# A helical minibinder against a prolamin-like protein

A phenylalanine, with its broad aromatic ring, stood at one end of a mostly helical patch of aliphatic and basic side chains. This patch was the binding site on the target, a prolamin-like domain-containing protein from Brassiceae, and the binder was a 91-residue miniprotein. All structures and binding outcomes described here were computed, and none was measured.

Target sequence: MERKQIKAMFFILTMIMALVCHHQSEAISFVGRLKCVLDIRSVEGCVDAIKKATKGDSRGLDKQCCDAISGLTNDCLPIIFSGGPAIGLLVKAACTHKFDDVN

Starting binder: SMIDIIRAQIKALKKLVEEAKKTKDKAIVSAAKNAMERIIDALHYQKFNVPHSKKEEKQLDELLFMLLRVAEDFDEFLAEYEAEQAAKDNN

In silico complex, binder last:
Amino acid sequence: MERKQIKAMFFILTMIMALVCHHQSEAISFVGRLKCVLDIRSVEGCVDAIKKATKGDSRGLDKQCCDAISGLTNDCLPIIFSGGPAIGLLVKAACTHKFDDVN
Amino acid sequence: SMIDIIRAQIKALKKLVEEAKKTKDKAIVSAAKNAMERIIDALHYQKFNVPHSKKEEKQLDELLFMLLRVAEDFDEFLAEYEAEQAAKDNN
């Protein structure tokens, strides 16, 4: 598959997931919201680094923190992080960029 | 303490959910939804913004699990309740 096609597929999938997350967020059950709040436990050691990253300073995002963030579902990002769904996705993307996947 | 206040609110919410299920009163159901939302927001705020001792962190986790059990019960009820209300509104 060409890199252009992969990038276009990723962009389209990201757009669809954002739309689905928006609608799911409006219809998300109380159980779903609470499970997301419980997931803060997996990033508790990173909370200050995440707060700085949402303001544009990603220097505090180490690999352990980024591994924990990568385990969060996209539905939980707007619930856990103030600033809406885009901020959580950007933090995940910054983590991927800093600590490239081994493929 | 804030943890004691939230614990009391969850206990009161449990009773309110039981009343909502028993009566299916629209105002009681709405009040239970609002109370649930406020308590979830309070627990989120405590977990994300307020430093706590290890003991307090454990207490907050216990409250989250306690509220999760109430939410499981209420979500199950709401699924049926909301479907019933939509059917009535559609005539």
């Amino acid at each position: 598959m060409e890199r252009k096609q992969i990038k276009a597929m990723f962009f389209i999938l990201t757009m669809i997931m954002a739309l689905v997350c928006h609608h799911q967020s409006e219809a998300i059950s109380f159980v779903g919201r609470l499970k997301c709040v419980l997931d803060i436990r997996s990033v508790e050691g990173c909370v200050d680094a995440i707060k700085k990253a949402t303001k544009g300073d990603s220097r505090g995002l180490d690999k352990q923190c980024c591994d924990a963030i990568s385990g969060l579902t996209n539905d939980c990002l707007p619930i856990i992080f103030s600033g809406g769904p885009a901020i959580g996705l950007l933090v995940k993307a910054a983590c991927t960029h800093k600590f490239d996947d081994v493929n | 303490s804030m943890i004691d206040i939230i614990r009391a609110q969850i206990k009161a919410l449990k009773k309110l959910v039981e009343e909502a299920k028993k009566t299916k009163d629209k105002a009681i159901v709405s009040a239970a939804k609002n109370a649930m939302e406020r308590i979830i927001d309070a627990l989120h705020y405590q977990k994300f913004n307020v430093p706590h001792s290890k003991k307090e962190e454990k207490q907050l986790d216990e409250l989250l699990f306690m509220l999760l059990r109430v939410a499981e019960d209420f979500d199950e009820f709401l699924a049926e309740y909301e479907a019933e209300q939509a059917a009535k509104d559609n005539n």

The binder met the target with its second and third helices. Each mutant was made from the best design so far, called the baseline, and compared with it.

## 1. Mutant K33H

The binder's Lys33, in helix 2, lay against the target's Phe30. With K33H, the predicted hold on the target became far looser. No reliable pose emerged, so contacts could not explain the loss, although a short, rigid ring may have fitted less easily than a flexible chain.

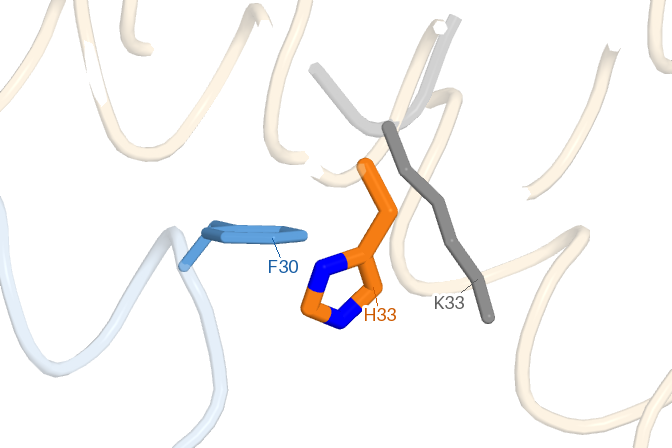
The K33H swap beside target Phe30, with the old side chain gray, the new one orange and the target blue. These views use one predicted model apiece and draw its polar contacts as dashes; the text counts only contacts that most of the models share.

## 2. Mutant H44Q

His44, in binder helix 2, touched target Val37 and Ile80 and hydrogen-bonded to the backbone of Ile79 and Ile80. H44Q improved predicted binding and became the baseline. The glutamine rested on Ile79, while binder Lys47 moved from target Ile40 to Arg41 and Val47. Since hydrogen bonds were lost, the gain may have come from a flexible, neutral side chain letting the helix settle differently.

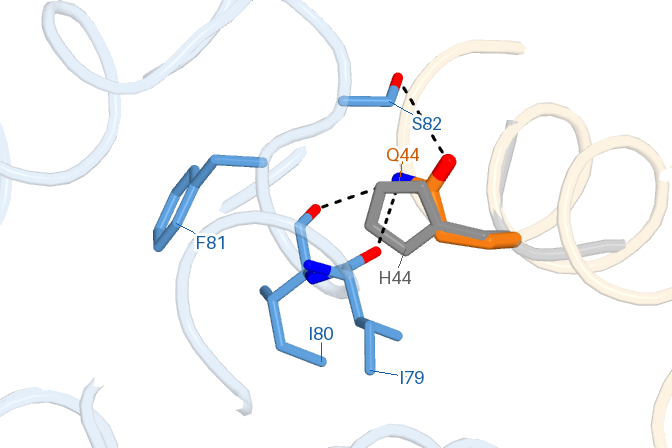
H44Q with target Ile79, Ile80, Phe81 and Ser82, the old binder laid onto the new pose.

## 3. Mutant E57D

In the new baseline, Glu57 of binder helix 3 formed a salt bridge with target Lys51, near the like-charged target Asp48. For E57D, the computed strength of binding shrank. Aspartate made no lasting contact, probably because it offered the same charge on a chain one carbon too short.

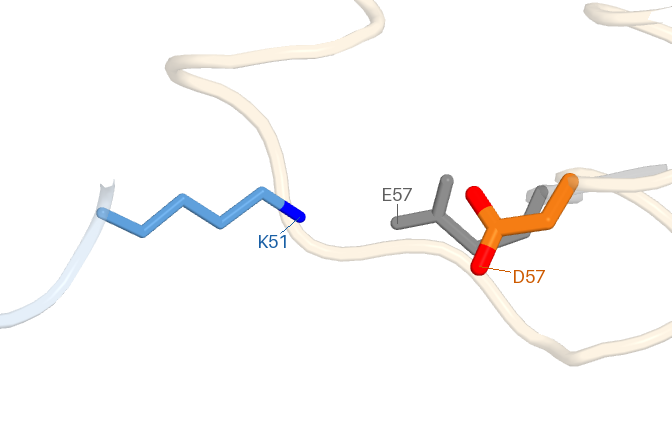
E57D and target Lys51.

## 4. Mutant Q44K

The binder's Gln44 leaned on target Ile79. Grafting Q44K onto the baseline greatly loosened its modelled grip. Lysine touched target Val37 and hydrogen-bonded to Ser82 and the Ile79 backbone, but binder Lys47 and Val50 each lost a contact. The new bonds may not have repaid the cost of placing a charge among hydrophobic residues.

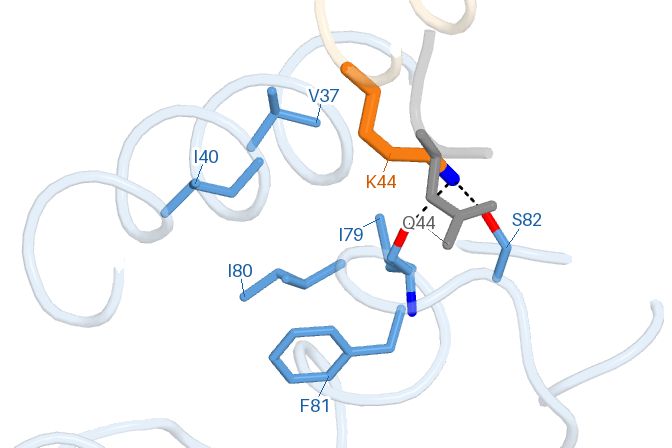
Q44K among target Val37, Ile40 and residues Ile79 to Ser82.

## 5. Mutant F48E

Phe48, in binder helix 2, sat among target Val37, Ile40, Val47, Ile50 and Ile80. When F48E was applied, predicted binding fell steeply, and the binder could not be placed with confidence. These aliphatic neighbours presumably gave a carboxylate nothing in return for the water it would have to shed.

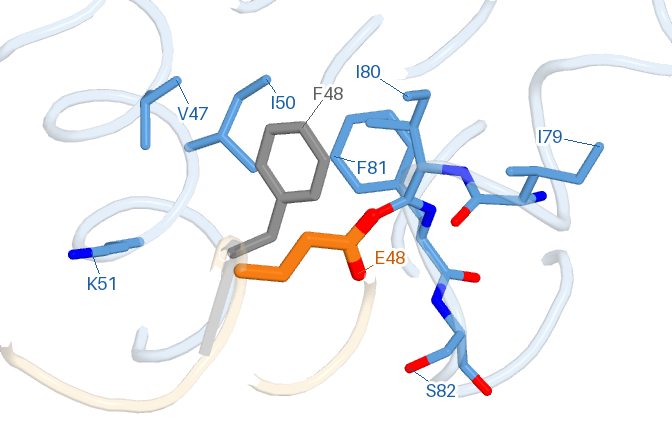
F48E laid onto the earlier pose, near target Val47, Ile50, Lys51 and Ile80.

## 6. Mutant F48Y

F48Y added a hydroxyl to the binder ring that occupied this aliphatic pocket. The computed verdict was strongly detrimental, with no dependable pose. The pocket may have tolerated neither the extra length nor the polarity.

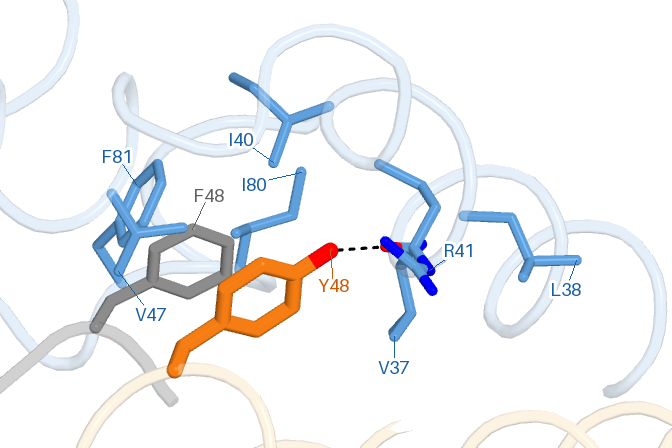
F48Y with target Val37, Ile40, Arg41, Val47 and Ile80.

## 7. Mutant E57K

E57K reversed the charge of the binder glutamate paired with target Lys51. The modelled hold was far looser, and the pose was uncertain. An attraction had probably become a repulsion, which would explain why lysine fared worse than the shortened acid.

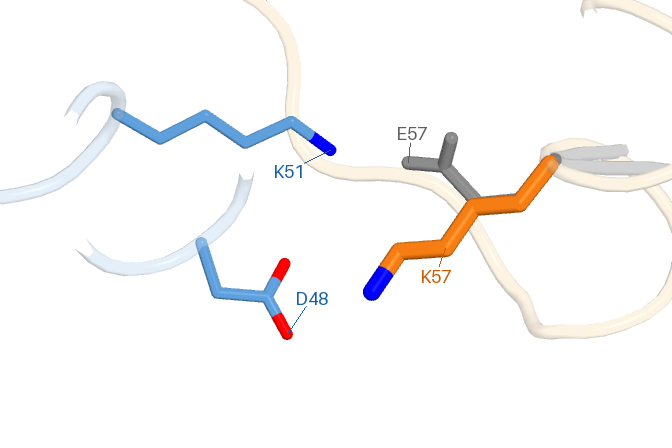
E57K laid onto the earlier pose, beside target Asp48 and Lys51.

## 8. Mutant K33R with F48H

These swaps replaced binder Lys33, on target Phe30, and binder Phe48, in the aliphatic pocket. Together they sharply reduced predicted binding and left no trustworthy pose. A polar histidine in the pocket was a plausible cause, but neither swap was tested alone.

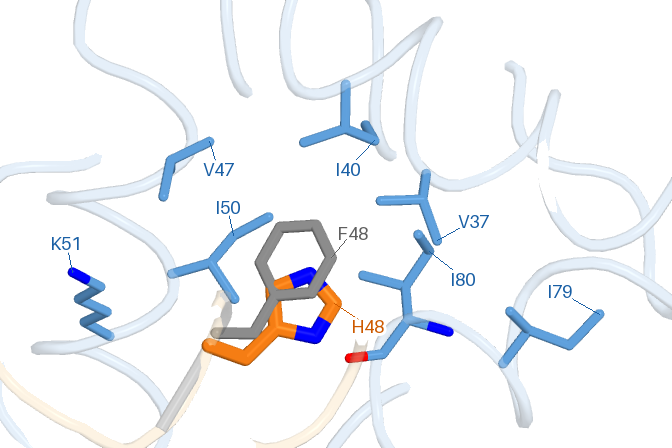
F48H laid onto the earlier pose, among target Val37, Ile40, Val47, Ile50 and Ile80.

## 9. Mutant P51G

The binder's Pro51, in the loop between helices 2 and 3, only grazed target Lys51. For P51G, the expected strength of binding persisted, and the baseline was retained. Glycine was just as marginal, suggesting that the interface depended little on the proline ring.

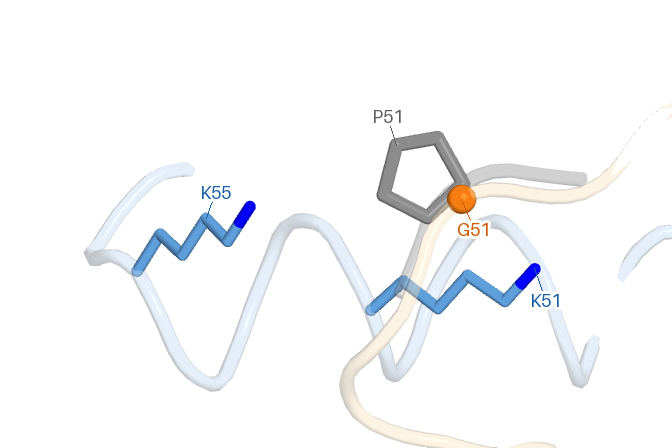
P51G near target Lys51 and Lys55.

## 10. Mutant H52D

His52, next along the binder loop, also brushed target Lys51. Grafting H52D onto the baseline left its predicted grip about the same, and the swap was not kept. Asp52 formed a salt bridge with Lys51 while binder Glu57 lost its own, so one ion pair seemingly just replaced another.

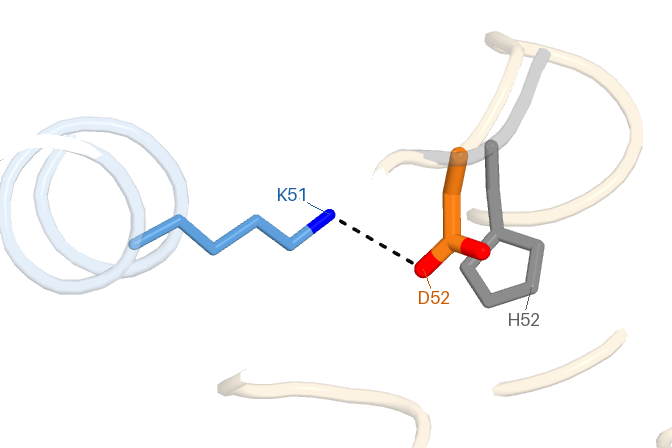
H52D and target Lys51.

## 11. Mutant E37D with K47A

In binder helix 2, Glu37 touched target Phe30 and paired with Arg33, while Lys47 lay against target Val47 and the like-charged Arg41. With E37D and K47A applied, computed binding went up, and both swaps entered the baseline.

Asp37 kept the bridge to Arg33, and Ala47 still touched Arg41. Binder Glu57 gained a salt bridge and a backbone hydrogen bond with Arg41. Removing the lysine may have relieved repulsion and opened that arginine to the acid, though the credit could not be divided between the swaps.

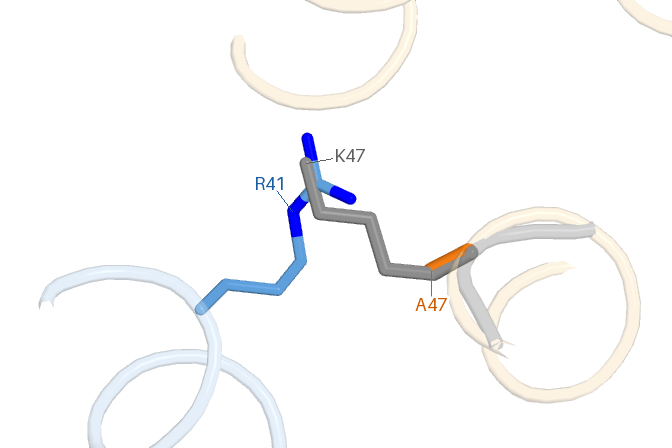
K47A beside target Arg41, the old binder laid onto the new pose.

## 12. Mutant F48Y with E72V

Binder Phe48 now touched target Ile40, Val47 and Ile80, and Glu72, in binder helix 3, touched target Val31. The pairing of F48Y with E72V was predicted to be highly detrimental. Tyrosine stayed in the pocket and hydrogen-bonded to the Val37 backbone, and valine kept the Val31 contact, so the contacts gave no clear reason. The earlier loss with F48Y alone made tyrosine the likelier cause.

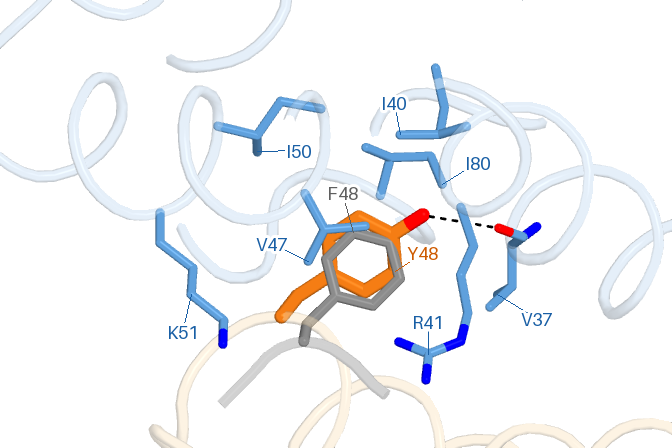
F48Y among target Val37, Ile40, Val47, Ile50 and Ile80.

## 13. Mutant D75Y

Asp75, in binder helix 3, lay against target Phe30 and Val31 and hydrogen-bonded to the backbone of both. D75Y made the modelled hold much looser. The pose shifted, tyrosine settled on target Ala27 and Ile28, and binder Lys33 and Ala71 lost their contact with Phe30. The aspartate had probably capped exposed amide groups at the start of a target helix, a job poorly suited to a bulky ring.

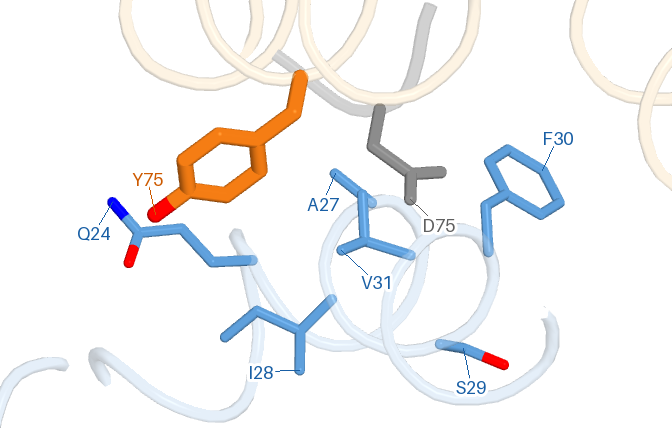
D75Y with target Gln24 and residues Ala27 to Val31.

## 14. Mutant D37Y

The binder's Asp37 formed a salt bridge with target Arg33. D37Y did essentially nothing to predicted binding and was not adopted. Tyrosine lay against Phe30 and Arg33, and binder Asp41 also lost its bridge to that arginine. The ring's packing apparently offset the two missing ion pairs.

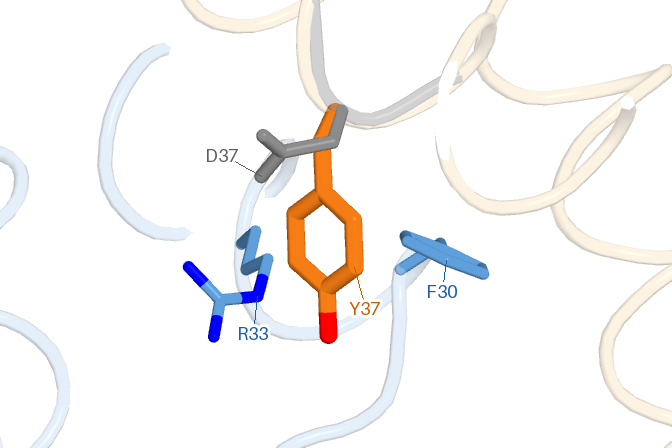
D37Y with target Phe30 and Arg33, the old binder laid onto the new pose.

## 15. Mutant M36W

Met36, in binder helix 2, was one of several side chains around target Phe30. For M36W, the computed strength of binding shrank drastically, and no credible pose was found. The rigid indole was perhaps too large for a space that pliable methionine had filled.

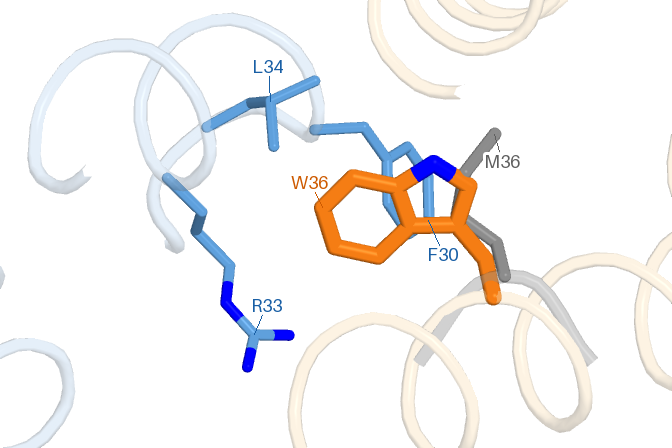
M36W near target Phe30, Arg33 and Leu34.

## 16. Mutant F48L

Binder Phe48 still rested on target Ile40, Val47 and Ile80. Grafting F48L onto the baseline improved its predicted grip, and the mutant became the baseline. Leucine touched target Val37 and Ile80, and binder Ala47 gained a backbone hydrogen bond with Arg41. Binder Lys33 left Phe30, and binder Gln44 lost a hydrogen bond it had by then formed with the Ile79 backbone. Smaller than phenylalanine yet still nonpolar, leucine may have let the helix seat more comfortably.

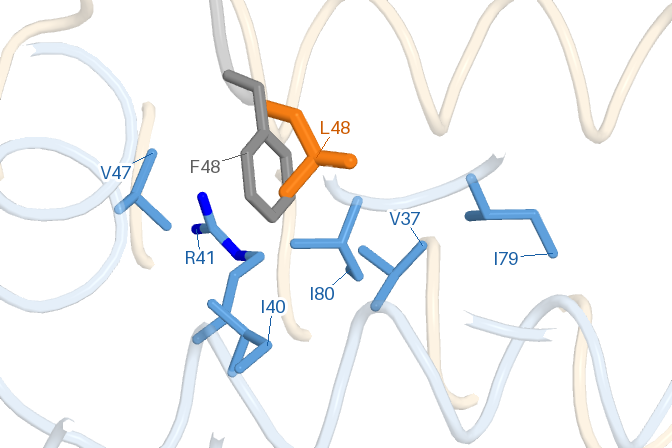
F48L among target Val37, Ile40, Arg41, Val47, Ile79 and Ile80.

## 17. Mutant Q44K with L67Y

Binder Gln44 touched target Val37 and Ile79, and Leu67, in binder helix 3, touched target Leu34. With Q44K and L67Y applied, expected binding dropped heavily. Both new side chains kept those partners, but binder Ala47 lost hold of Arg41 and binder Ile40 left Phe30. Lysine had already been unfavourable alone, so the tyrosine's share remained unknown.

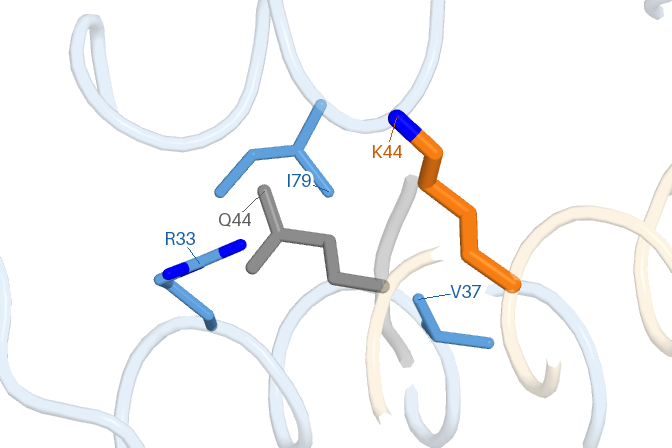
Q44K with target Arg33, Val37 and Ile79.

## The resulting design

The best design was mutant 16, which carried E37D, H44Q, K47A and F48L. It was predicted to bind far better than the starting binder, with a confidently modelled interface.

Final binder: SMIDIIRAQIKALKKLVEEAKKTKDKAIVSAAKNAMDRIIDALQYQALNVPHSKKEEKQLDELLFMLLRVAEDFDEFLAEYEAEQAAKDNN

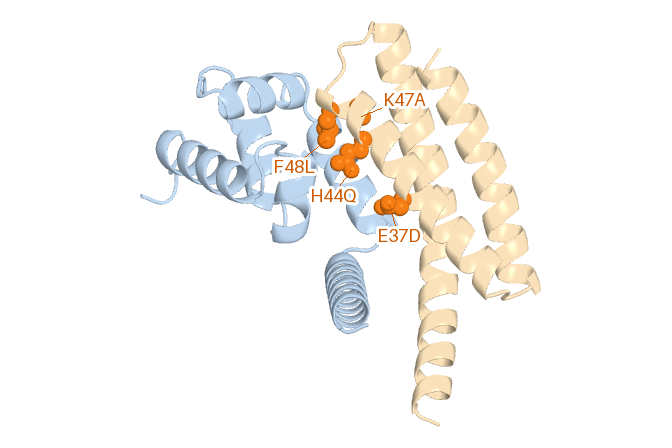
The final complex, with the target pale blue, the binder pale orange and the changed side chains as orange spheres.

## What the target wanted

The predictions favored a close-fitting hydrophobic face. Binder Met36, Ile40, Ala71, Phe74 and Leu78 surrounded target Phe30, while binder Leu64, Phe65, Leu67 and Leu68 covered target Val31, Leu34, Val37 and Leu38, though most of these positions were never varied. Near target Val37, Ile79 and Ile80, the preferred binder residues were a neutral glutamine at 44 and a compact, nonpolar leucine at 48.

Around this face, the models favored binder Asp75 against the backbone of target Phe30 and Val31. They also favored Glu57, which joined binder Asp61 at target Arg41, with a small, uncharged residue nearby at binder position 47. Binder Asp37 and Asp41 paired with target Arg33, although tyrosine served about equally at 37, and loop positions 51 and 52 tolerated the swaps tried.

The binder changes to avoid, by these predictions, were histidine at 33, bulky rings at 36 or 75, lysine at 44, a shortened or reversed charge at 57, and polar or charged side chains at 48.